User: The target is the ribosomal protein S18 acetylase RimI-like enzyme from Paenibacillus.

Target sequence: MLLNIKQYIRKPETMELISYAVFPDDRSIEQAIQQYEANDAWQLYGFEDGELLVGLIGFEKMDDTLLIRHISVIPENRGLGYGRGMILEVLAQEKPARVVAETDEETVDFYRSIGFEVHSLGELFPGVERFRCVYKAEEEEE

Starting minibinder: MDEFVSMLRIMIQFIERSLGYDPGASEETERVLAEARRAVARGDAERARPVLPRARALVYSMP

All structures here are computed rather than measured, so every effect on binding is a prediction.

Can you tell me whether the binder mutation M7N damages the interface?

Model: No, it likely benefits binding greatly. In helix 1, M7 rests against target A92, whereas N7 hydrogen-bonds to target K95, so a small polar group may suit this spot better. Binder L19 also replaces Y21 against target R112 and S113, adding a backbone hydrogen bond to S113. This variant becomes the parent.

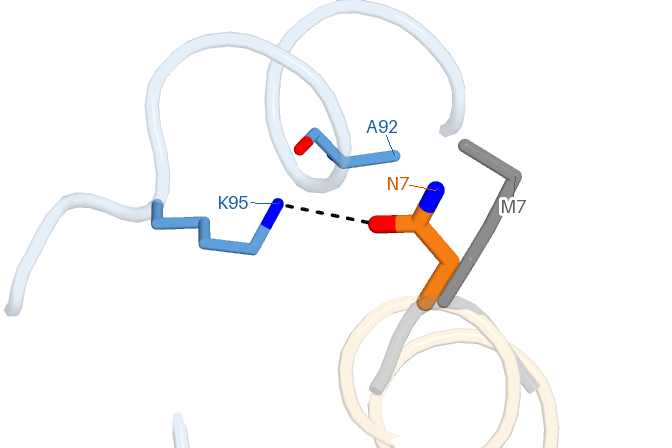
M7N near target A92 and K95, with the old side chain gray, the new one orange and target residues blue. The close-ups each come from a single predicted structure, whose polar contacts are dashed; a bond that most other predictions lack is treated as absent in the text.

User: Would you keep the S18M variant or drop it?

Model: Keep it; predicted binding improves. S18 in helix 1 only grazes target S113, I114 and G115, while M18 packs against target R84 and I114, probably filling space that serine leaves open. Binder R17 gains contact with target G115, and Y21 takes back its place from L19. The parent now carries M7N and S18M.

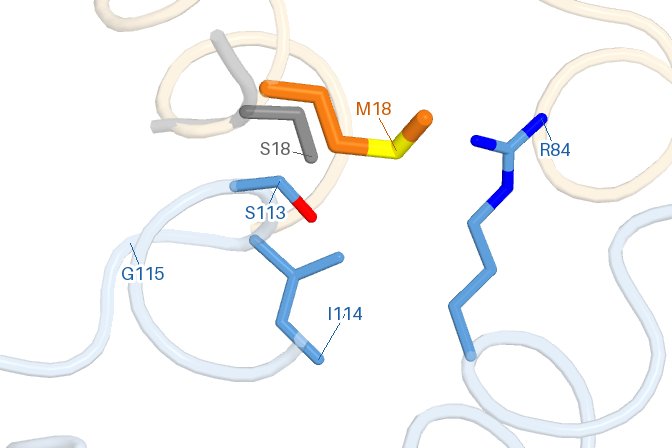
S18M with target R84, S113, I114 and G115.

User: Before I put V59E on the order sheet, does it hurt binding?

Model: Yes, predicted binding suffers badly. V59 in helix 3 sits against target R84 and L88, and its backbone hydrogen-bonds to R84. The variant cannot be placed reliably on the target, perhaps because burying a charge beside leucine costs too much.

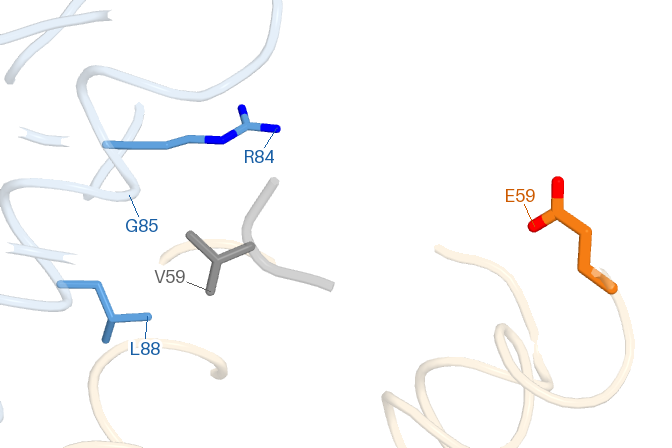
V59E laid onto the parent's pose, with target R84, G85 and L88.

User: Does Y60R damage the interface?

Model: Yes, binding likely suffers severely. Y60 in helix 3 lies against target F47, Y82 and G85, and with arginine no dependable binding arrangement emerges. This aromatic patch seems to prefer a ring to a flexible, charged chain.

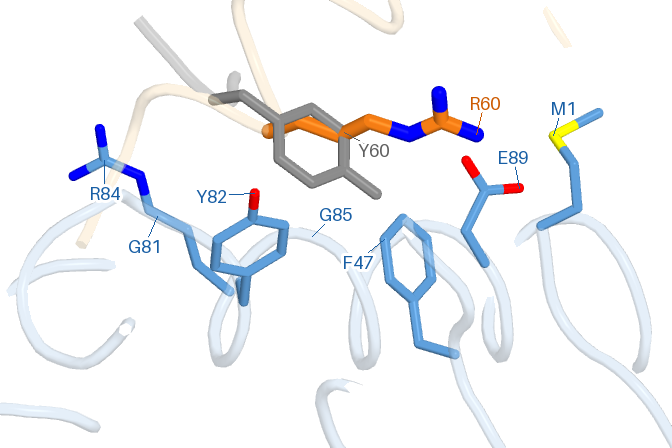
Y60R laid onto the parent's pose, with target residues including F47, Y82 and G85.

User: Would you keep or drop R17K?

Model: Either way; predicted binding hardly shifts. Lysine preserves this helix 1 residue's packing against target G115 and Y135 but loses its hydrogen bond to the target K136 backbone, suggesting that bond is dispensable. The parent retains R17.

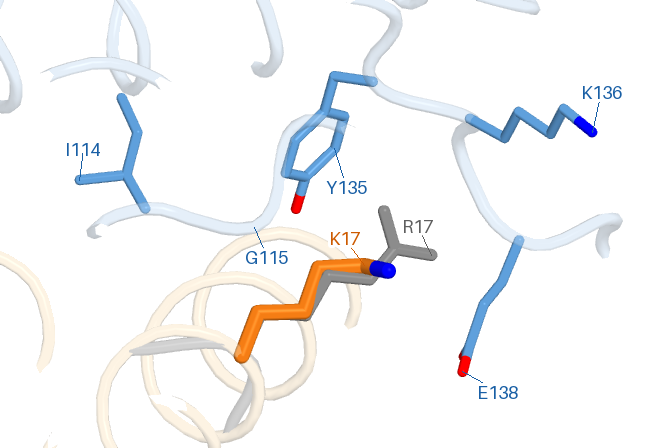
R17K with target residues including G115, Y135 and K136.

User: Before I order V40A, does it hurt binding?

Model: No, it is predicted to be essentially neutral. Neither valine nor alanine makes a lasting target contact from this helix 2 position, which probably explains the tolerance. The parent is unchanged.

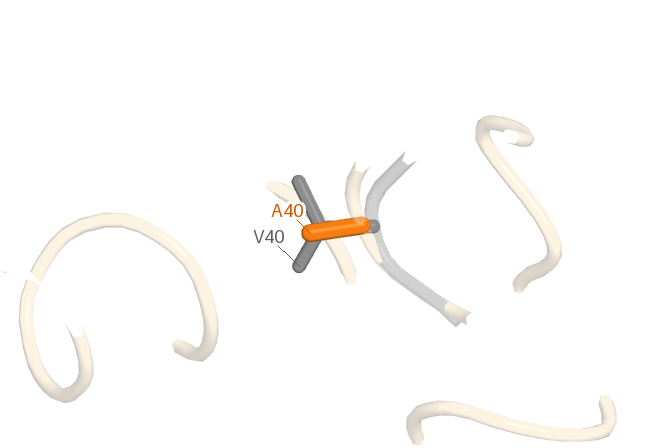
V40A, with no target residue close enough to draw.

User: Can you tell me whether I10T harms the interface?

Model: Yes, binding likely suffers. I10 in helix 1 packs against target L91 and K95, while T10 touches L91 and A92. The smaller, more polar threonine presumably covers this nonpolar surface less well.

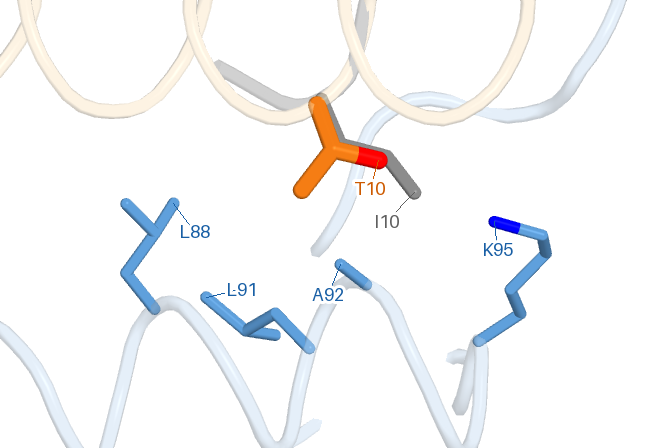
I10T with target L88, L91, A92 and K95.

User: Is Q13R one to keep or drop?

Model: Either would do; modelled binding stays about level. Q13 in helix 1 contacts target Y135, A137 and E138 and hydrogen-bonds to the backbone of K136 and E138. R13 instead bonds to the A137 backbone and touches target E139, which may compensate, although binder M1 loses contact with target E140. Q13 stays.

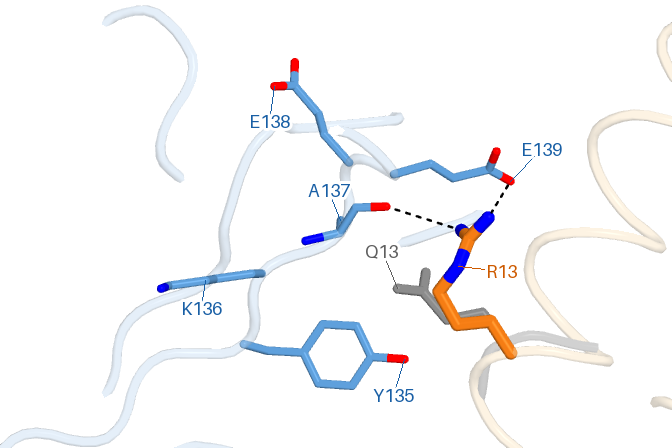
Q13R with target residues Y135 through E139.

User: Before R9K goes on the order sheet, does it hurt binding?

Model: No, little change is expected. R9 in helix 1 leans on target E140, while K9 has no persistent partner, so that contact appears to contribute little. The parent keeps R9.

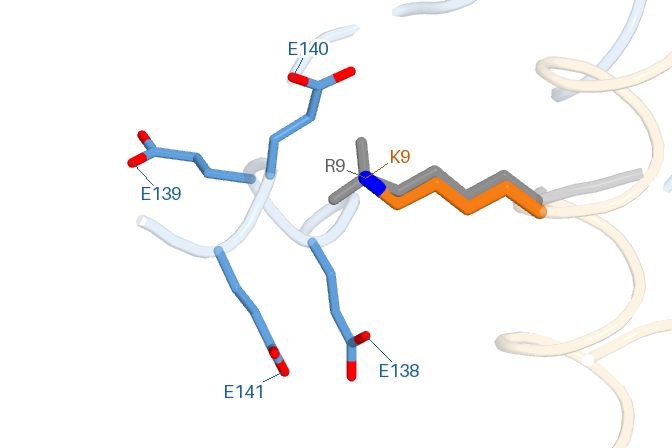
R9K with target E138, E139, E140 and E141.

User: Would F14I damage the interface?

Model: Yes, a large loss of binding is predicted. From helix 1, F14 nestles among target R84, I87, L88, L91, I114 and Y135. The variant has no reliable bound structure. Isoleucine is hydrophobic too, but its shorter, branched shape probably cannot fill the ring's space.

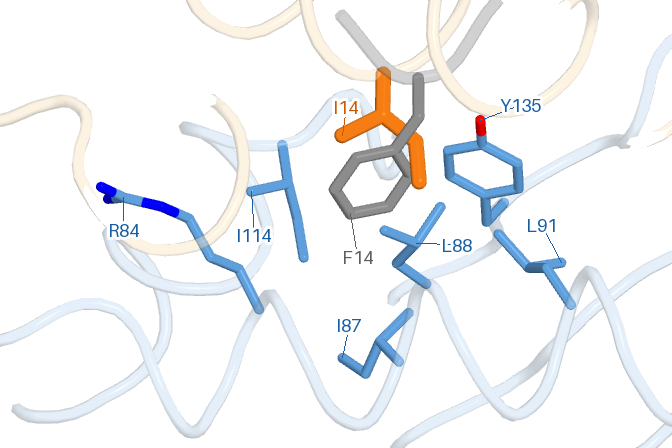
F14I with target R84, I87, L88, L91, I114 and Y135.

User: Would you keep the Y21T variant or drop it?

Model: Drop it; predicted binding suffers. Y21 in helix 1 rests on target R112 and S113, and threonine, probably too short, makes no stable contact. Binder R17 also loses target G115, while binder R9 gains a hydrogen bond to the target E138 backbone.

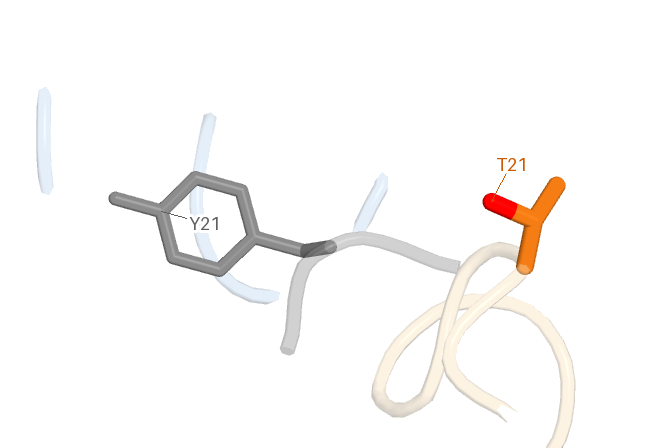
Y21T with the parent laid onto the new pose and no target residue close enough to draw.

User: Before I order Q13H, tell me: does it hurt binding?

Model: Yes, modelled binding weakens. Histidine still touches target Y135 and A137 and hydrogen-bonds to Y135, but gives up glutamine's bonds to the target backbone. Binder R17 gains a bond to the target G115 backbone, and binder M1 loses target E140. Since glutamine and arginine both reach the target backbone from position 13, that reach may be what matters.

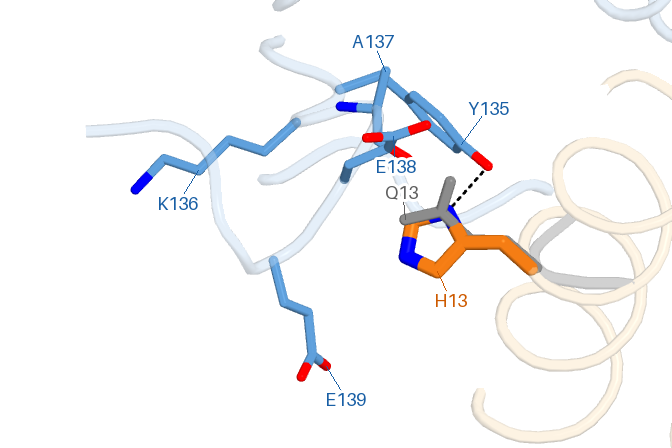
Q13H with target residues Y135 through E139.

User: Does Y21H harm the interface?

Model: Yes, binding likely suffers. Histidine meets target R112 and S113 just as tyrosine does, so the contacts don't explain the loss. Taken with Y21T, it suggests a preference for the larger ring.

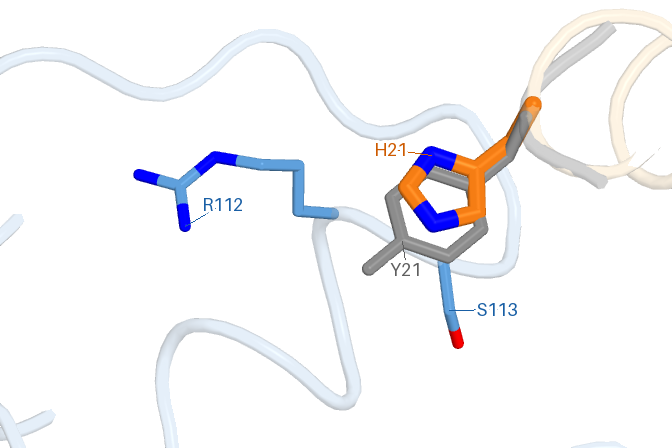
Y21H with target R112 and S113.

User: Should I keep or drop V59Y?

Model: Drop it; predicted binding falls sharply. Valine fits against target R84 and L88, but tyrosine yields no trustworthy complex, possibly through crowding. Together with V59E, this points to a site suited to something compact and nonpolar.

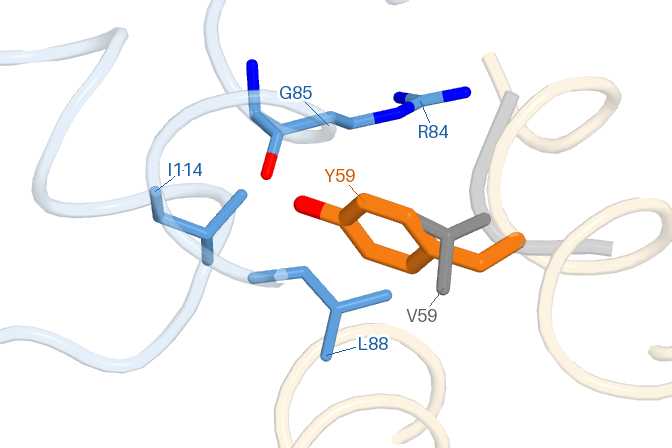
V59Y laid onto the parent's pose, with target R84, G85 and L88.

User: Before I add M62D to the order, does it hurt binding?

Model: Yes, binding is expected to suffer greatly. M62, in the binder's terminal loop, hydrogen-bonds through its backbone to target R84. D62 holds no steady contact, though binder I10 picks up target A92. Aspartate might seem a natural partner for arginine, but it may unsettle the loop.

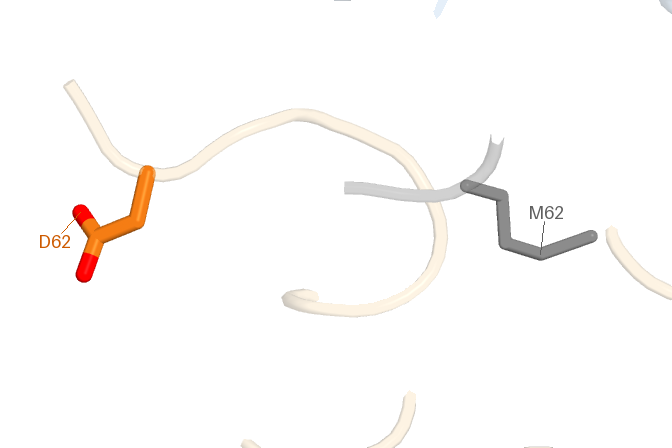
M62D with the parent laid onto the new pose and no target residue close enough to draw.

User: Can you tell me whether R17F damages the interface?

Model: Yes, binding likely suffers heavily. F17 keeps target G115 but trades Y135 and the K136 backbone bond for I114. Binder I10 loses target K95, and binder Q13 stops packing against target Y135 and A137. New hydrogen bonds join binder Q13 to target Y135 and the binder M18 backbone to that of target S113, while binder Y21 reaches target D109. The rigid ring may push helix 1 into a poorer fit.

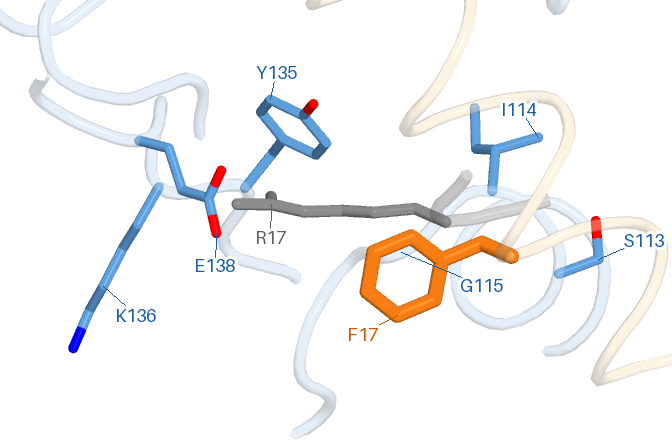
R17F with target residues including I114, G115, Y135 and K136.

User: Would you keep M62Q or drop it?

Model: Drop it; computed binding declines. Glutamine preserves the backbone hydrogen bond to target R84 and even adds packing there, so the contacts offer no clear cause. Both replacements are more polar than methionine, which may matter.

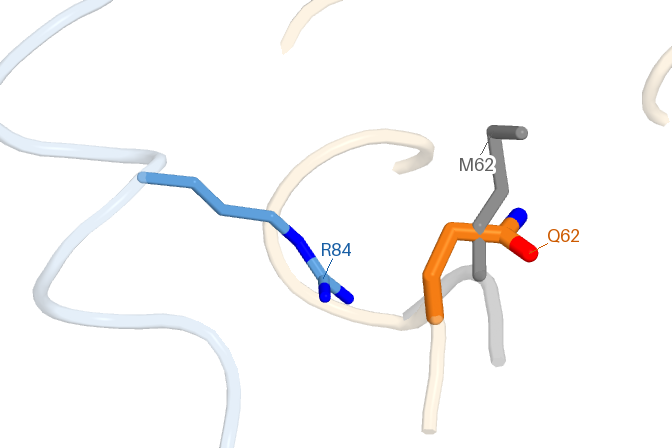
M62Q with target R84.

User: Before I put R17Q on the order sheet, does it hurt binding?

Model: No, the prediction is essentially neutral. Glutamine holds on to target G115 while losing Y135 and the K136 backbone bond. Position 17 seems to need a flexible polar chain rather than a positive charge. The parent stays as it is.

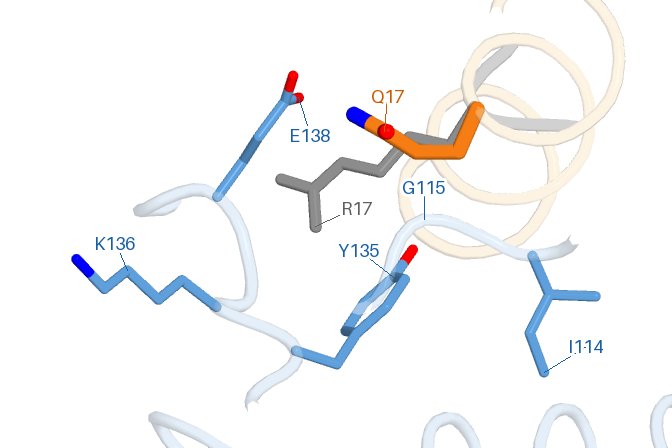
R17Q with target residues including G115, Y135 and K136.

User: Which design is best overall?

Model: The one carrying M7N and S18M, which has a confidently modelled interface and is predicted to bind far better than the start.

Its sequence: MDEFVSNLRIMIQFIERMLGYDPGASEETERVLAEARRAVARGDAERARPVLPRARALVYSMP

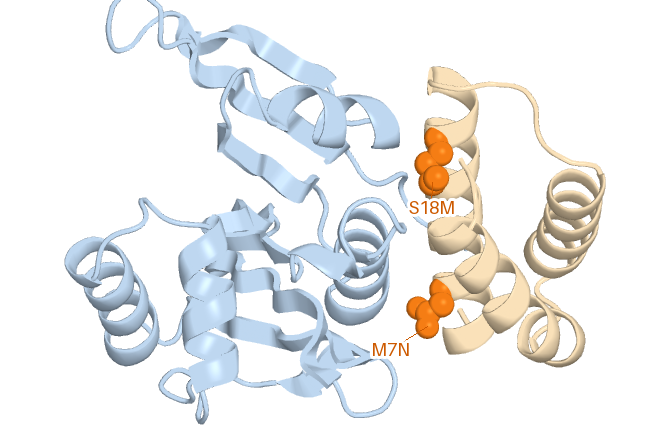
The whole final complex, with the target pale blue, the binder pale orange and the N7 and M18 side chains as orange spheres.

User: What does this target want from a binder?

Model: The predictions favor a nonpolar core built around an aromatic ring at binder position 14, set among target I87, L88, L91, I114 and Y135. Hydrophobic I10 and long M18 flank it. On helix 3, they favor compact V59 against target R84 and L88, and aromatic Y60 against target F47 and Y82, followed by methionine at loop position 62.

Around that core, they favor asparagine at 7 bonding to target K95, a polar chain at 13 that reaches the target backbone, a flexible polar residue at 17 and tyrosine at 21. Positions 9 and 40 tolerate the conservative mutations tried.

The changes most strongly disfavored are removing the rings at 14 or 60, putting an acid at 59 or 62, and adding a bulky ring at 17 or 59. Threonine at 10 or 21, histidine at 13 or 21, and glutamine at 62 carry smaller but clear predicted costs.